Q: The target is 4-diphosphocytidyl-2C-methyl-D-erythritol synthase from Marinoscillum, or possibly one domain of it, and the binder is a 71-residue minibinder.

Target sequence: MTNSKLDKPIVGGLLLAAGASSRLGQSKQLVEFDHQPLLRRTLQTLFHSHLNHTMTVLGARAQEHLAVIAHMATDTCINEAWEKGMGHSLKFGMLRLLEAQPALDGVLIAVCDQPFLTTAHIDGLLDQFAHSRHSIVASEYKGIQGVPAIFPQAHFGELMSIGDEAGARKVIAAHADQVILRHLEKGEVDLDTPEDLKHLRRKD

Starting binder: DEEELLEEIKEMIEELIAEVKERLEEIARKIGKNDEEARKIYERLMFILLILPIMLFRIEDEMDERRRRRQ

Predicted complex (target, then binder):
Amino acid sequence: MTNSKLDKPIVGGLLLAAGASSRLGQSKQLVEFDHQPLLRRTLQTLFHSHLNHTMTVLGARAQEHLAVIAHMATDTCINEAWEKGMGHSLKFGMLRLLEAQPALDGVLIAVCDQPFLTTAHIDGLLDQFAHSRHSIVASEYKGIQGVPAIFPQAHFGELMSIGDEAGARKVIAAHADQVILRHLEKGEVDLDTPEDLKHLRRKD
Amino acid sequence: DEEELLEEIKEMIEELIAEVKERLEEIARKIGKNDEEARKIYERLMFILLILPIMLFRIEDEMDERRRRRQ
């Protein structure tokens, strides 16, 4: 089931970027932080980590988003049924990722609307997963257990069974007493309001 | 018709998922007693619980495609 003899699990990244959210006349994926669209910035963060592979799920305004990341090291898939919800996009992306990389020990699920996510945090999750290969390793911020989170192979079926409008947090919540947590500084910050943008215009 | 058949297959898969989950709960008790055969069965059931939801997702996608063609 898992690759316990090689010391390093094989973990693929699944970046969920299919939603239609907009800020200031821009899709949320294209909102700039530190002079880069969030989508591109997040992919760079994942690329510099020890993830073995990345699948990016696009949907709403997919052609605009594809143009921003066309030169980057990620597989992409376009979920034309993105309107069904985040859970549908997660399941769609999981299927495409497993078809491309069938021997994964785990999947790291991420979103592009956490501007303070760092490569160091991703690598911290990967290190914790390497020591507890049968456990969900999730991020914690402001009392929330959420993404980015690594799901071991034993939970892939659970991910494929969530409702179309659910998210990865539903699976995390179902195992809350067994989940291994790593704090993500400012992980709760989201670009949903103009007030959030005011706070992010500073250097930090 | 074909759409009705897909609905029937979907329901059968949903029932199978429920049955496999029940069996998994039964087997989990035996793993706590260091039963190696129970552990092997558990692993096989977990693999089935990946495959059946994948099949369900593909069937639902086919049903949605058929609905779109009718509009």
């Amino acid at each position: 089931m898992t690759n316990s003899k090689l010391d390093k699990p094989i973990v693929g990244g699944l970046l969920l970027a299919a939603g239609a959210s907009s800020r200031l006349g821009q899709s949320k994926q294209l909102v700039e932080f530190d002079h880069q669209p969030l989508l591109r910035r997040t992919l760079q963060t994942l690329f510099h980590s020890h993830l073995n592979h990345t699948m990016t799920v696009l949907g709403a305004r997919a052609q605009e988003h594809l143009a921003v990341i066309a030169h980057m090291a990620t597989d992409t898939c376009i979920n034309e049924a993105w309107e069904k919800g985040m859970g549908h996009s997660l399941k769609f992306g999981m299927l495409r990722l497993l078809e491309a990389q069938p021997a994964l020990d785990g999947v790291l699920i991420a979103v592009c609307d956490q501007p303070f996510l760092t490569t160091a945090h991703i690598d911290g999750l990967l290190d914790q997963f390497a020591h507890s290969r049968h456990s969900i390793v999730a991020s914690e911020y402001k009392g929330i257990q959420g993404v980015p989170a690594i799901f071991p192979q034993a939970h892939f079926g659970e991910l494929m069974s969530i409702g179309d409008e659910a998210g990865a947090r539903k699976v995390i919540a179902a195992h809350a007493d067994q989940v291994i947590l790593r704090h993500l500084e400012k992980g709760e910050v989201d670009l949903d309001t103009p007030e959030d943008l005011k706070h992010l215009r500073r250097k930090d | 018709d074909e759409e009705e058949l897909l609905e029937e297959i979907k329901e059968m898969i949903e029932e199978l998922i429920a049955e496999v989950k029940e069996r998994l709960e039964e087997i989990a008790r035996k793993i706590g007693k260091n039963d190696e055969e129970a552990r092997k069965i558990y692993e096989r059931l977990m693999f089935i619980l990946l495959i059946l939801p994948i099949m369900l997702f593909r069937i639902e996608d086919e049903m949605d495609e058929r609905r779109r063609r009718r509009q």

Where do they meet?

A: The structures and binding changes described here are all computational predictions, not observations. The binder's second helix lies against a mostly helical patch of the target. Binder M46 rests on target A154, binder L50 on target F156 and G157, and binder P53 and I54 on target M160. Binder F57 sits among target H88, K91, F92, L95 and M160. Binder R58 touches target L95 and forms a salt bridge with E99, while binder D64 pairs with target K84.

Q: Each step mutates the running best, which for now is the starting binder. What does I54F+F57K+D64T do?

A: It is predicted to bind far worse, and the starting binder stays. The variant cannot be placed reliably, so its contacts are unknown. The mutations enlarge the side chain on target M160, put a charge where a ring lay against target F92 and L95, and remove the acid paired with target K84. Any of these could contribute.

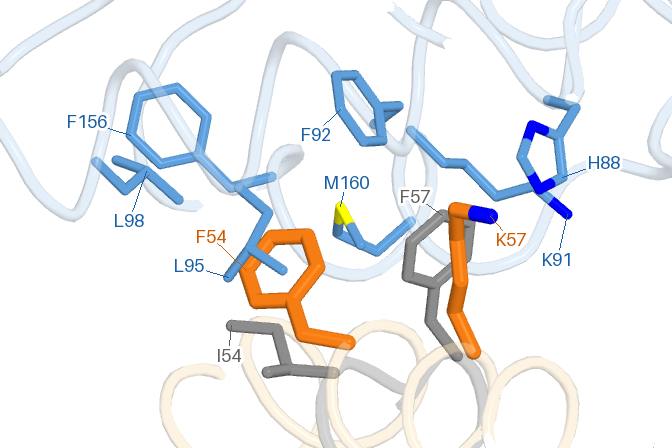
I54F and F57K are laid onto the earlier pose near target F92, L95 and M160, with old side chains gray, new ones orange and target residues blue. The close-ups each come from a single predicted structure, whose polar contacts are dashed; a bond that most other predictions lack is treated as absent in the text.

Q: What about L49R+P53Q+I54M?

A: Predicted affinity rises, and this becomes the running best. Binder L49 only grazed target G157, whereas R49 hydrogen-bonds to target S161. Binder Q53 keeps proline's contact with target M160 and adds G157 and S161. Binder M54 reaches target L95 and L98 as well as M160, and binder L50 also gains target L98. Removing a proline may help the helix too, but the credit cannot be divided among the mutations.

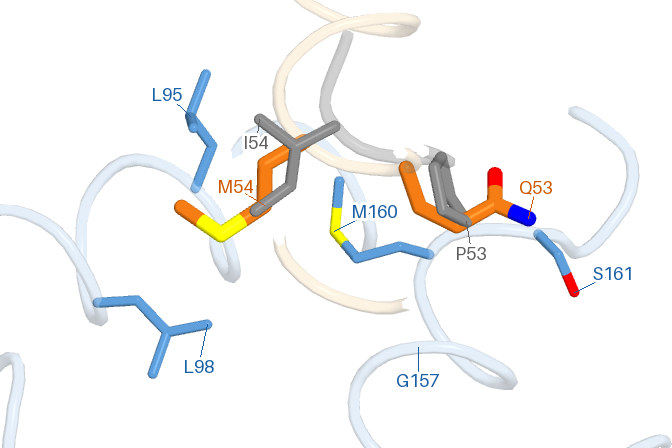
I54M and P53Q are shown with target L95, L98, G157, M160 and S161.

Q: How does E43K+Q53M+D64G fare?

A: It is computed to be strongly unfavorable and is dropped. Binder position 43 loses a faint touch on target H134, binder M53 lacks glutamine's contact with target G157, and the salt bridge to target K84 disappears. Binder M54 also comes off target M160. Glycine tends to weaken helices, which may add to these losses.

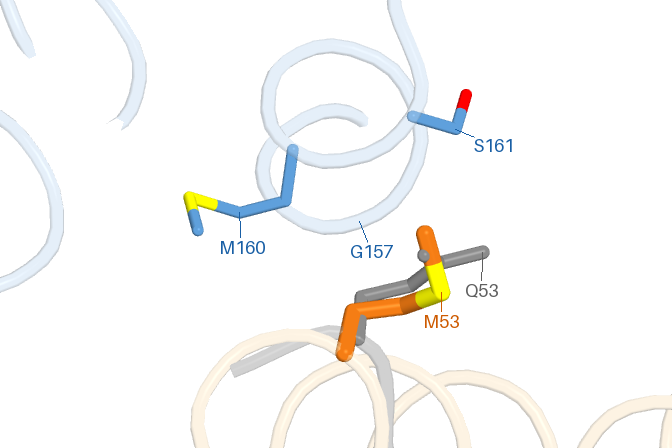
Q53M is shown beside target G157, M160 and S161.

Q: And R69A alone?

A: Predicted binding is about the same, so the running best keeps R69. Neither side chain makes lasting contact with the target from this spot near the end of the binder's second helix.

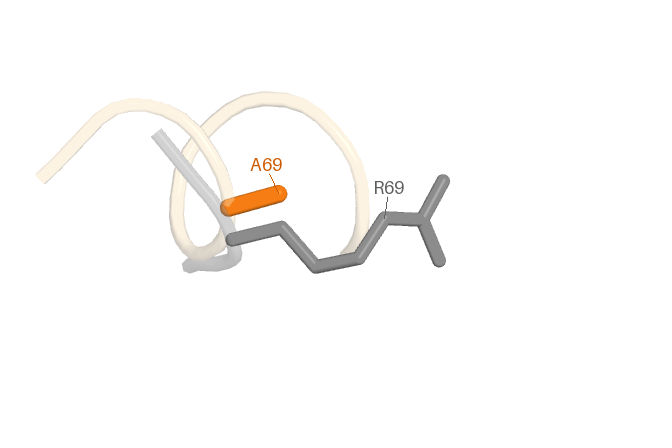
R69A is shown, with no target residue close enough to draw.

Q: What happens with E43Q+F57H?

A: The pair is predicted to impair binding severely and is not kept. No dependable pose emerges. Binder E43 only brushed target H134, while F57 was surrounded by target side chains, so the smaller, more polar histidine is the likelier cause, though this step does not isolate it.

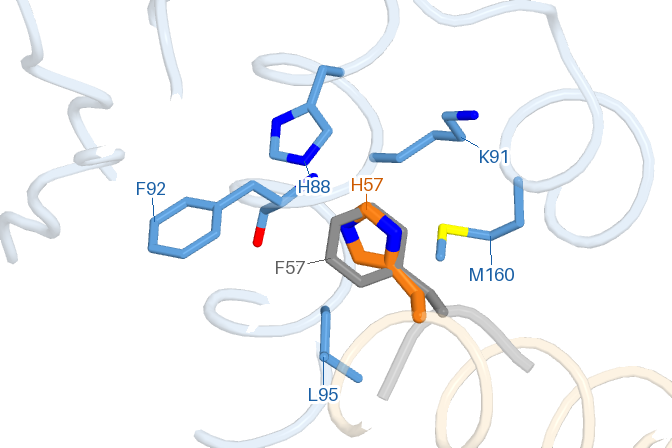
F57H is shown with target H88, K91, F92, L95 and M160.

Q: What comes of Q53D+F57L+D64W?

A: Predicted affinity falls sharply, and the running best stands. The variant's placement is uncertain. Aspartate brings a charge to where binder Q53 met target G157, M160 and S161; leucine stays hydrophobic but lacks the broad face of binder F57; and tryptophan cannot form a salt bridge with target K84. Their effects cannot be separated.

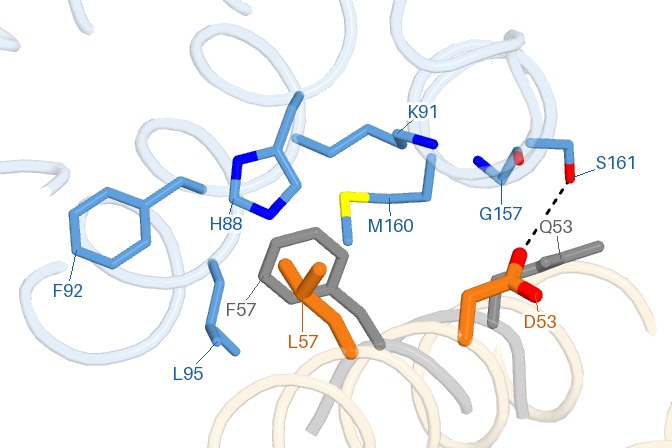
F57L and Q53D are shown with target residues including F92, L95, G157 and M160.

Q: What does L50H do?

A: It is predicted to destabilize the complex greatly, leaving no trustworthy pose, so binder L50 stays. Leucine lies against target L98, F156 and G157. That largely nonpolar surface probably offers little to satisfy histidine's polar ring nitrogens.

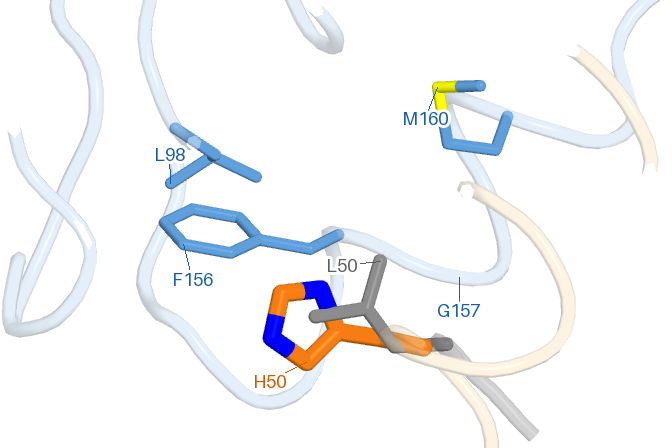
L50H is shown with target L98, F156, G157 and M160.

Q: How about M54Q+D64I?

A: The step is computed to be roughly neutral and is not carried forward. Binder Q54 keeps target L95 but lacks methionine's contacts with L98 and M160, and binder I64 gives up the salt bridge to target K84. The binder also adopts a different pose, which may offset the losses, so this does not show that those contacts are dispensable in the earlier one.

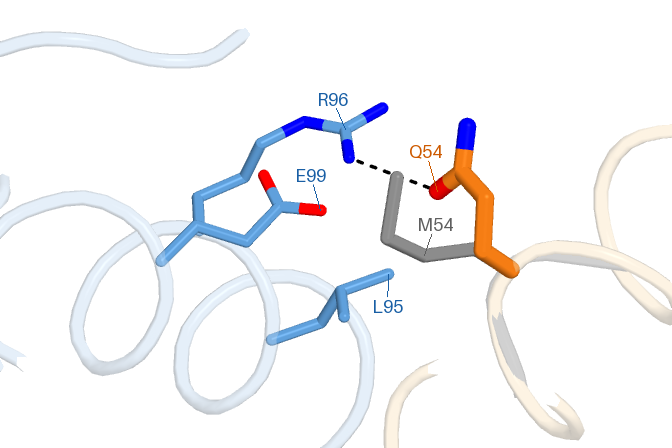
M54Q is shown near target L95, R96 and E99, with the old binder laid onto the new pose.

Q: What is the effect of L50V?

A: The variant is predicted to bind worse and is set aside. Binder V50 still touches target F156 but no longer L98 or G157. Nearby, binder Q53 loses target S161 and binder M54 loses target M160. Valine is hydrophobic, but seems not to fill the space as leucine does.

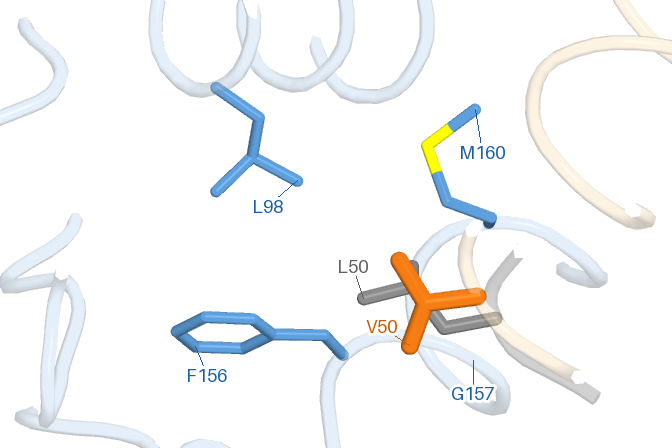
L50V is shown against target L98, F156, G157 and M160.

Q: And R49A+Q53L+R58Y?

A: Predicted affinity hardly moves, and the running best is unchanged. Binder A49 loses the hydrogen bond to target S161 and merely skims M160. Binder L53 touches target K91 and M160, leaving G157 and S161, while binder Y58 holds neither target L95 nor E99. The pose differs here too, and the contacts alone do not explain the even result.

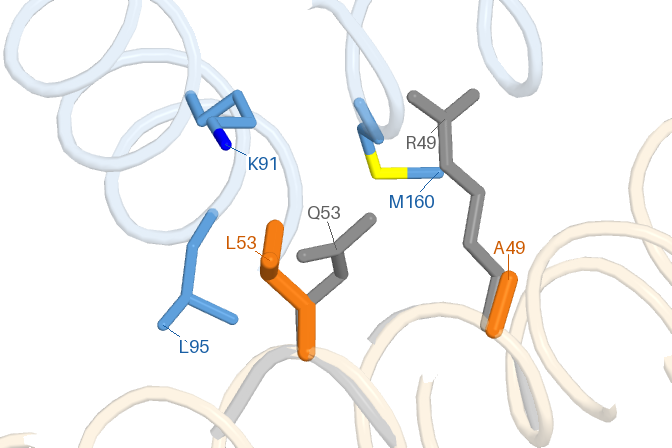
Q53L and R49A are shown near target K91, L95 and M160, with the old binder laid onto the new pose.

Q: What does D64N change?

A: Predicted binding stays about level, and binder D64 is retained. Asparagine has nearly aspartate's shape without its charge, and it still rests against target K84. The salt bridge therefore seems to add little beyond that contact, as is common for charge pairs that compete with water.

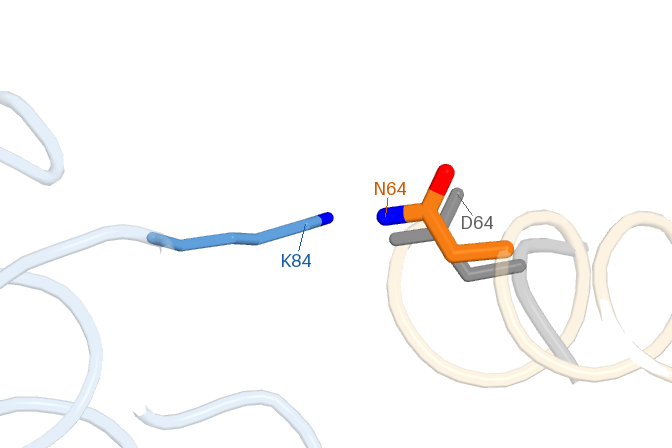
D64N is shown beside target K84.

Q: How does F57D turn out?

A: It is predicted to bind far worse and is discarded. No reliable pose is found, but this time the loss belongs to binder position 57 alone. A short carboxylate probably cannot replace the ring against target F92, L95 and M160, and burying it would mean stripping away tightly held water.

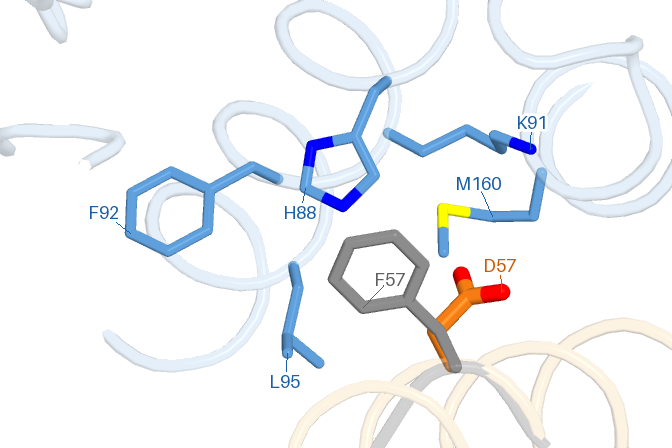
F57D is laid onto the earlier pose among target H88, K91, F92, L95 and M160.

Q: What about R58Y by itself?

A: Predicted affinity falls, so binder R58 stays. Tyrosine still lies on target L95, but the salt bridge to E99 becomes a hydrogen bond, and binder M46 loses target A154. Arginine may suit this spot by combining a nonpolar stem with a charged tip. The same mutation was part of a neutral step earlier, but with other changes and another pose.

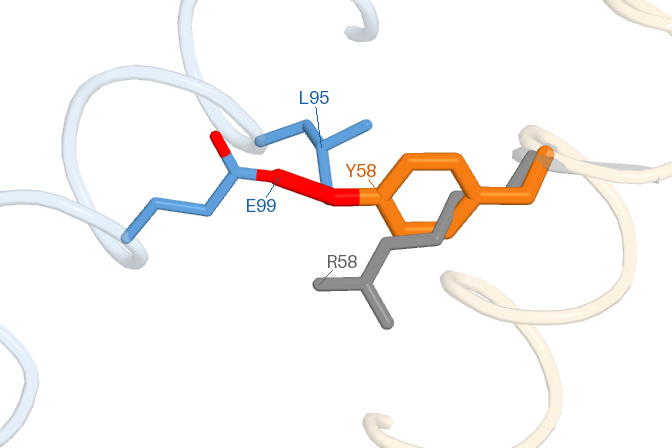
R58Y is shown with target L95 and E99.

Q: What does K30A do?

A: It is computed to make little difference and is not adopted. The position is in the binder's first helix, and neither lysine nor alanine there engages the target consistently.

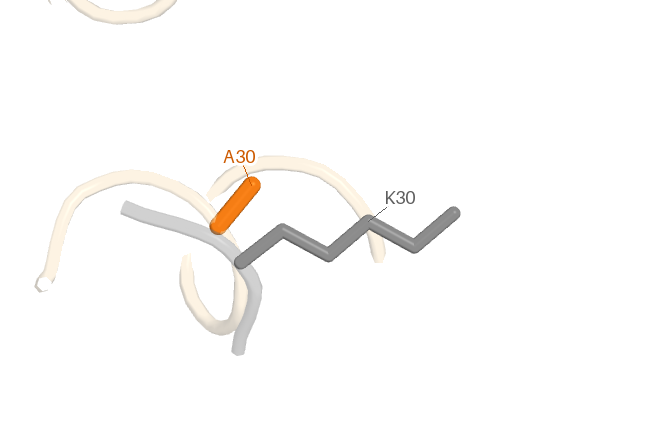
K30A is shown, with no target residue within drawing distance.

Q: And F57E?

A: It is predicted to impair binding greatly, and binder F57 stays. As with aspartate, no pose can be trusted. Target K91 borders the spot, but the longer acid apparently cannot draw enough from it to make up for the ring's lost packing.

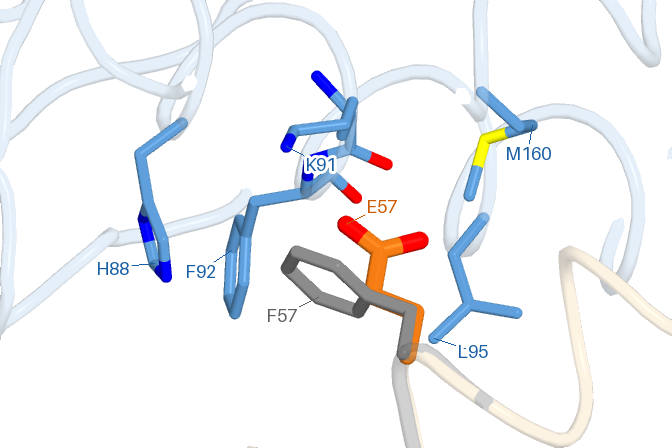
F57E is laid onto the earlier pose among target H88, K91, F92, L95 and M160.

Q: What happens with L50I?

A: It is computed to be unfavorable, so leucine remains. Like valine, binder I50 keeps target F156 and loses L98 and G157. Binder Q53 again leaves target S161 and binder M54 leaves target M160, although binder R49 gains target G157. Isoleucine is the same size as leucine, so shape is the likely issue: both isoleucine and valine branch right next to the backbone.

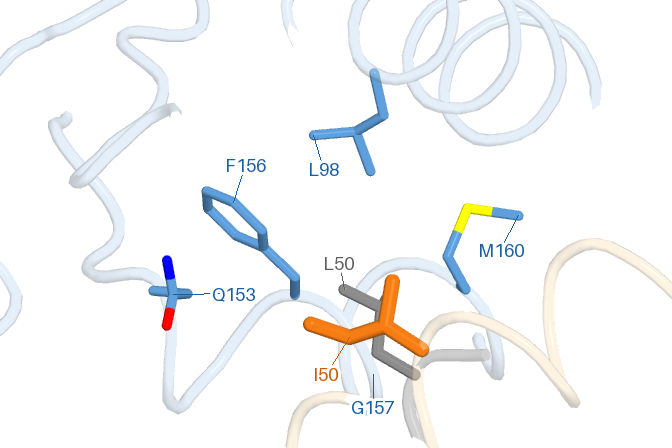
L50I is shown with target L98, Q153, F156, G157 and M160.

Q: How about M46L?

A: It is predicted to improve binding and becomes the running best. Binder L46 rests on target A154 just as methionine did, so the contacts do not explain the gain.

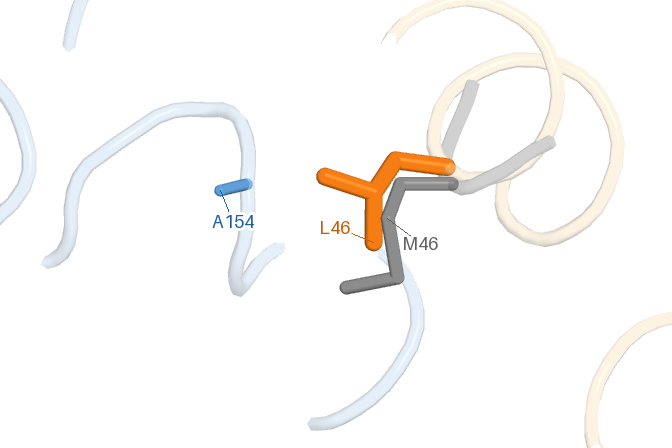
M46L is shown beside target A154.

Q: What does L46Q+D61L do?

A: The pair is predicted to stabilize the complex, and both mutations are kept. Binder Q46 stays on target A154. Binder D61 scarcely reached target H88, whereas L61 lies against target F92, and binder R49 gains contact with target G157 and E158. Extending the hydrophobic face onto that aromatic ring is a plausible reason, but neither mutation is tested alone.

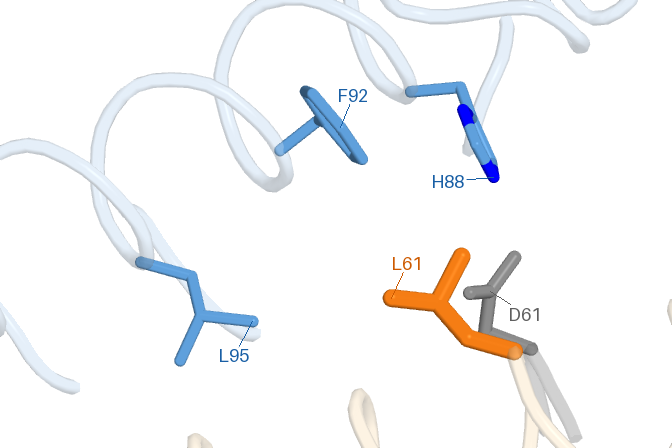
D61L is shown with target H88, F92 and L95.

Q: Which design comes out best overall?

A: The one carrying M46Q+L49R+P53Q+I54M+D61L. It is predicted to bind far better than the starting binder, and its interface is modelled with confidence.

Final binder: DEEELLEEIKEMIEELIAEVKERLEEIARKIGKNDEEARKIYERLQFIRLILQMMLFRIELEMDERRRRRQ

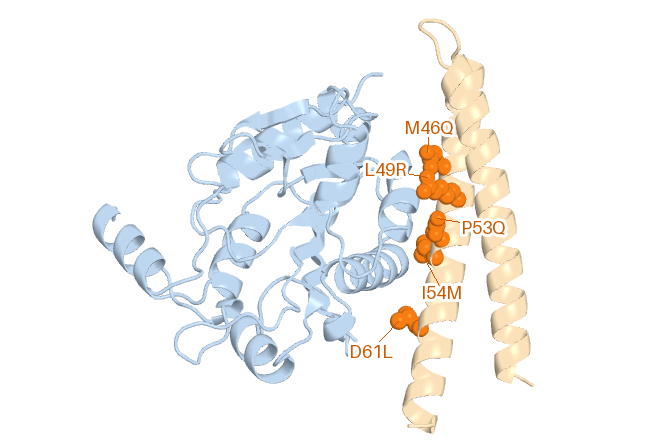
The whole final complex is shown with the target pale blue, the binder pale orange and the side chains that differ from the start as orange spheres.

Q: So what does this target want from a binder?

A: The predictions favor a helix with a hydrophobic face built around binder F57 and L50. Position 57 favors phenylalanine, which in the final design meets target H88, K91, F92 and M160. Position 50 favors leucine, against target L98, F156 and G157. Binder M54, on target L95, L98 and M160, and binder L61, on target F92, extend that face, though each arrived with other mutations.

Around it, the predictions favor long polar side chains: binder R58 paired with target E99 and, on evidence from a combined step, binder R49 and Q53 near target G157 and S161. Binder position 46 reaches target A154 with methionine, leucine or glutamine, with leucine favored over methionine. The charges on binder K30, D64 and R69 seem to matter little.

The changes to avoid are acids at binder position 57, where every other replacement tried also belongs to a variant predicted to bind far worse; histidine, valine or isoleucine at position 50; and tyrosine on its own at position 58.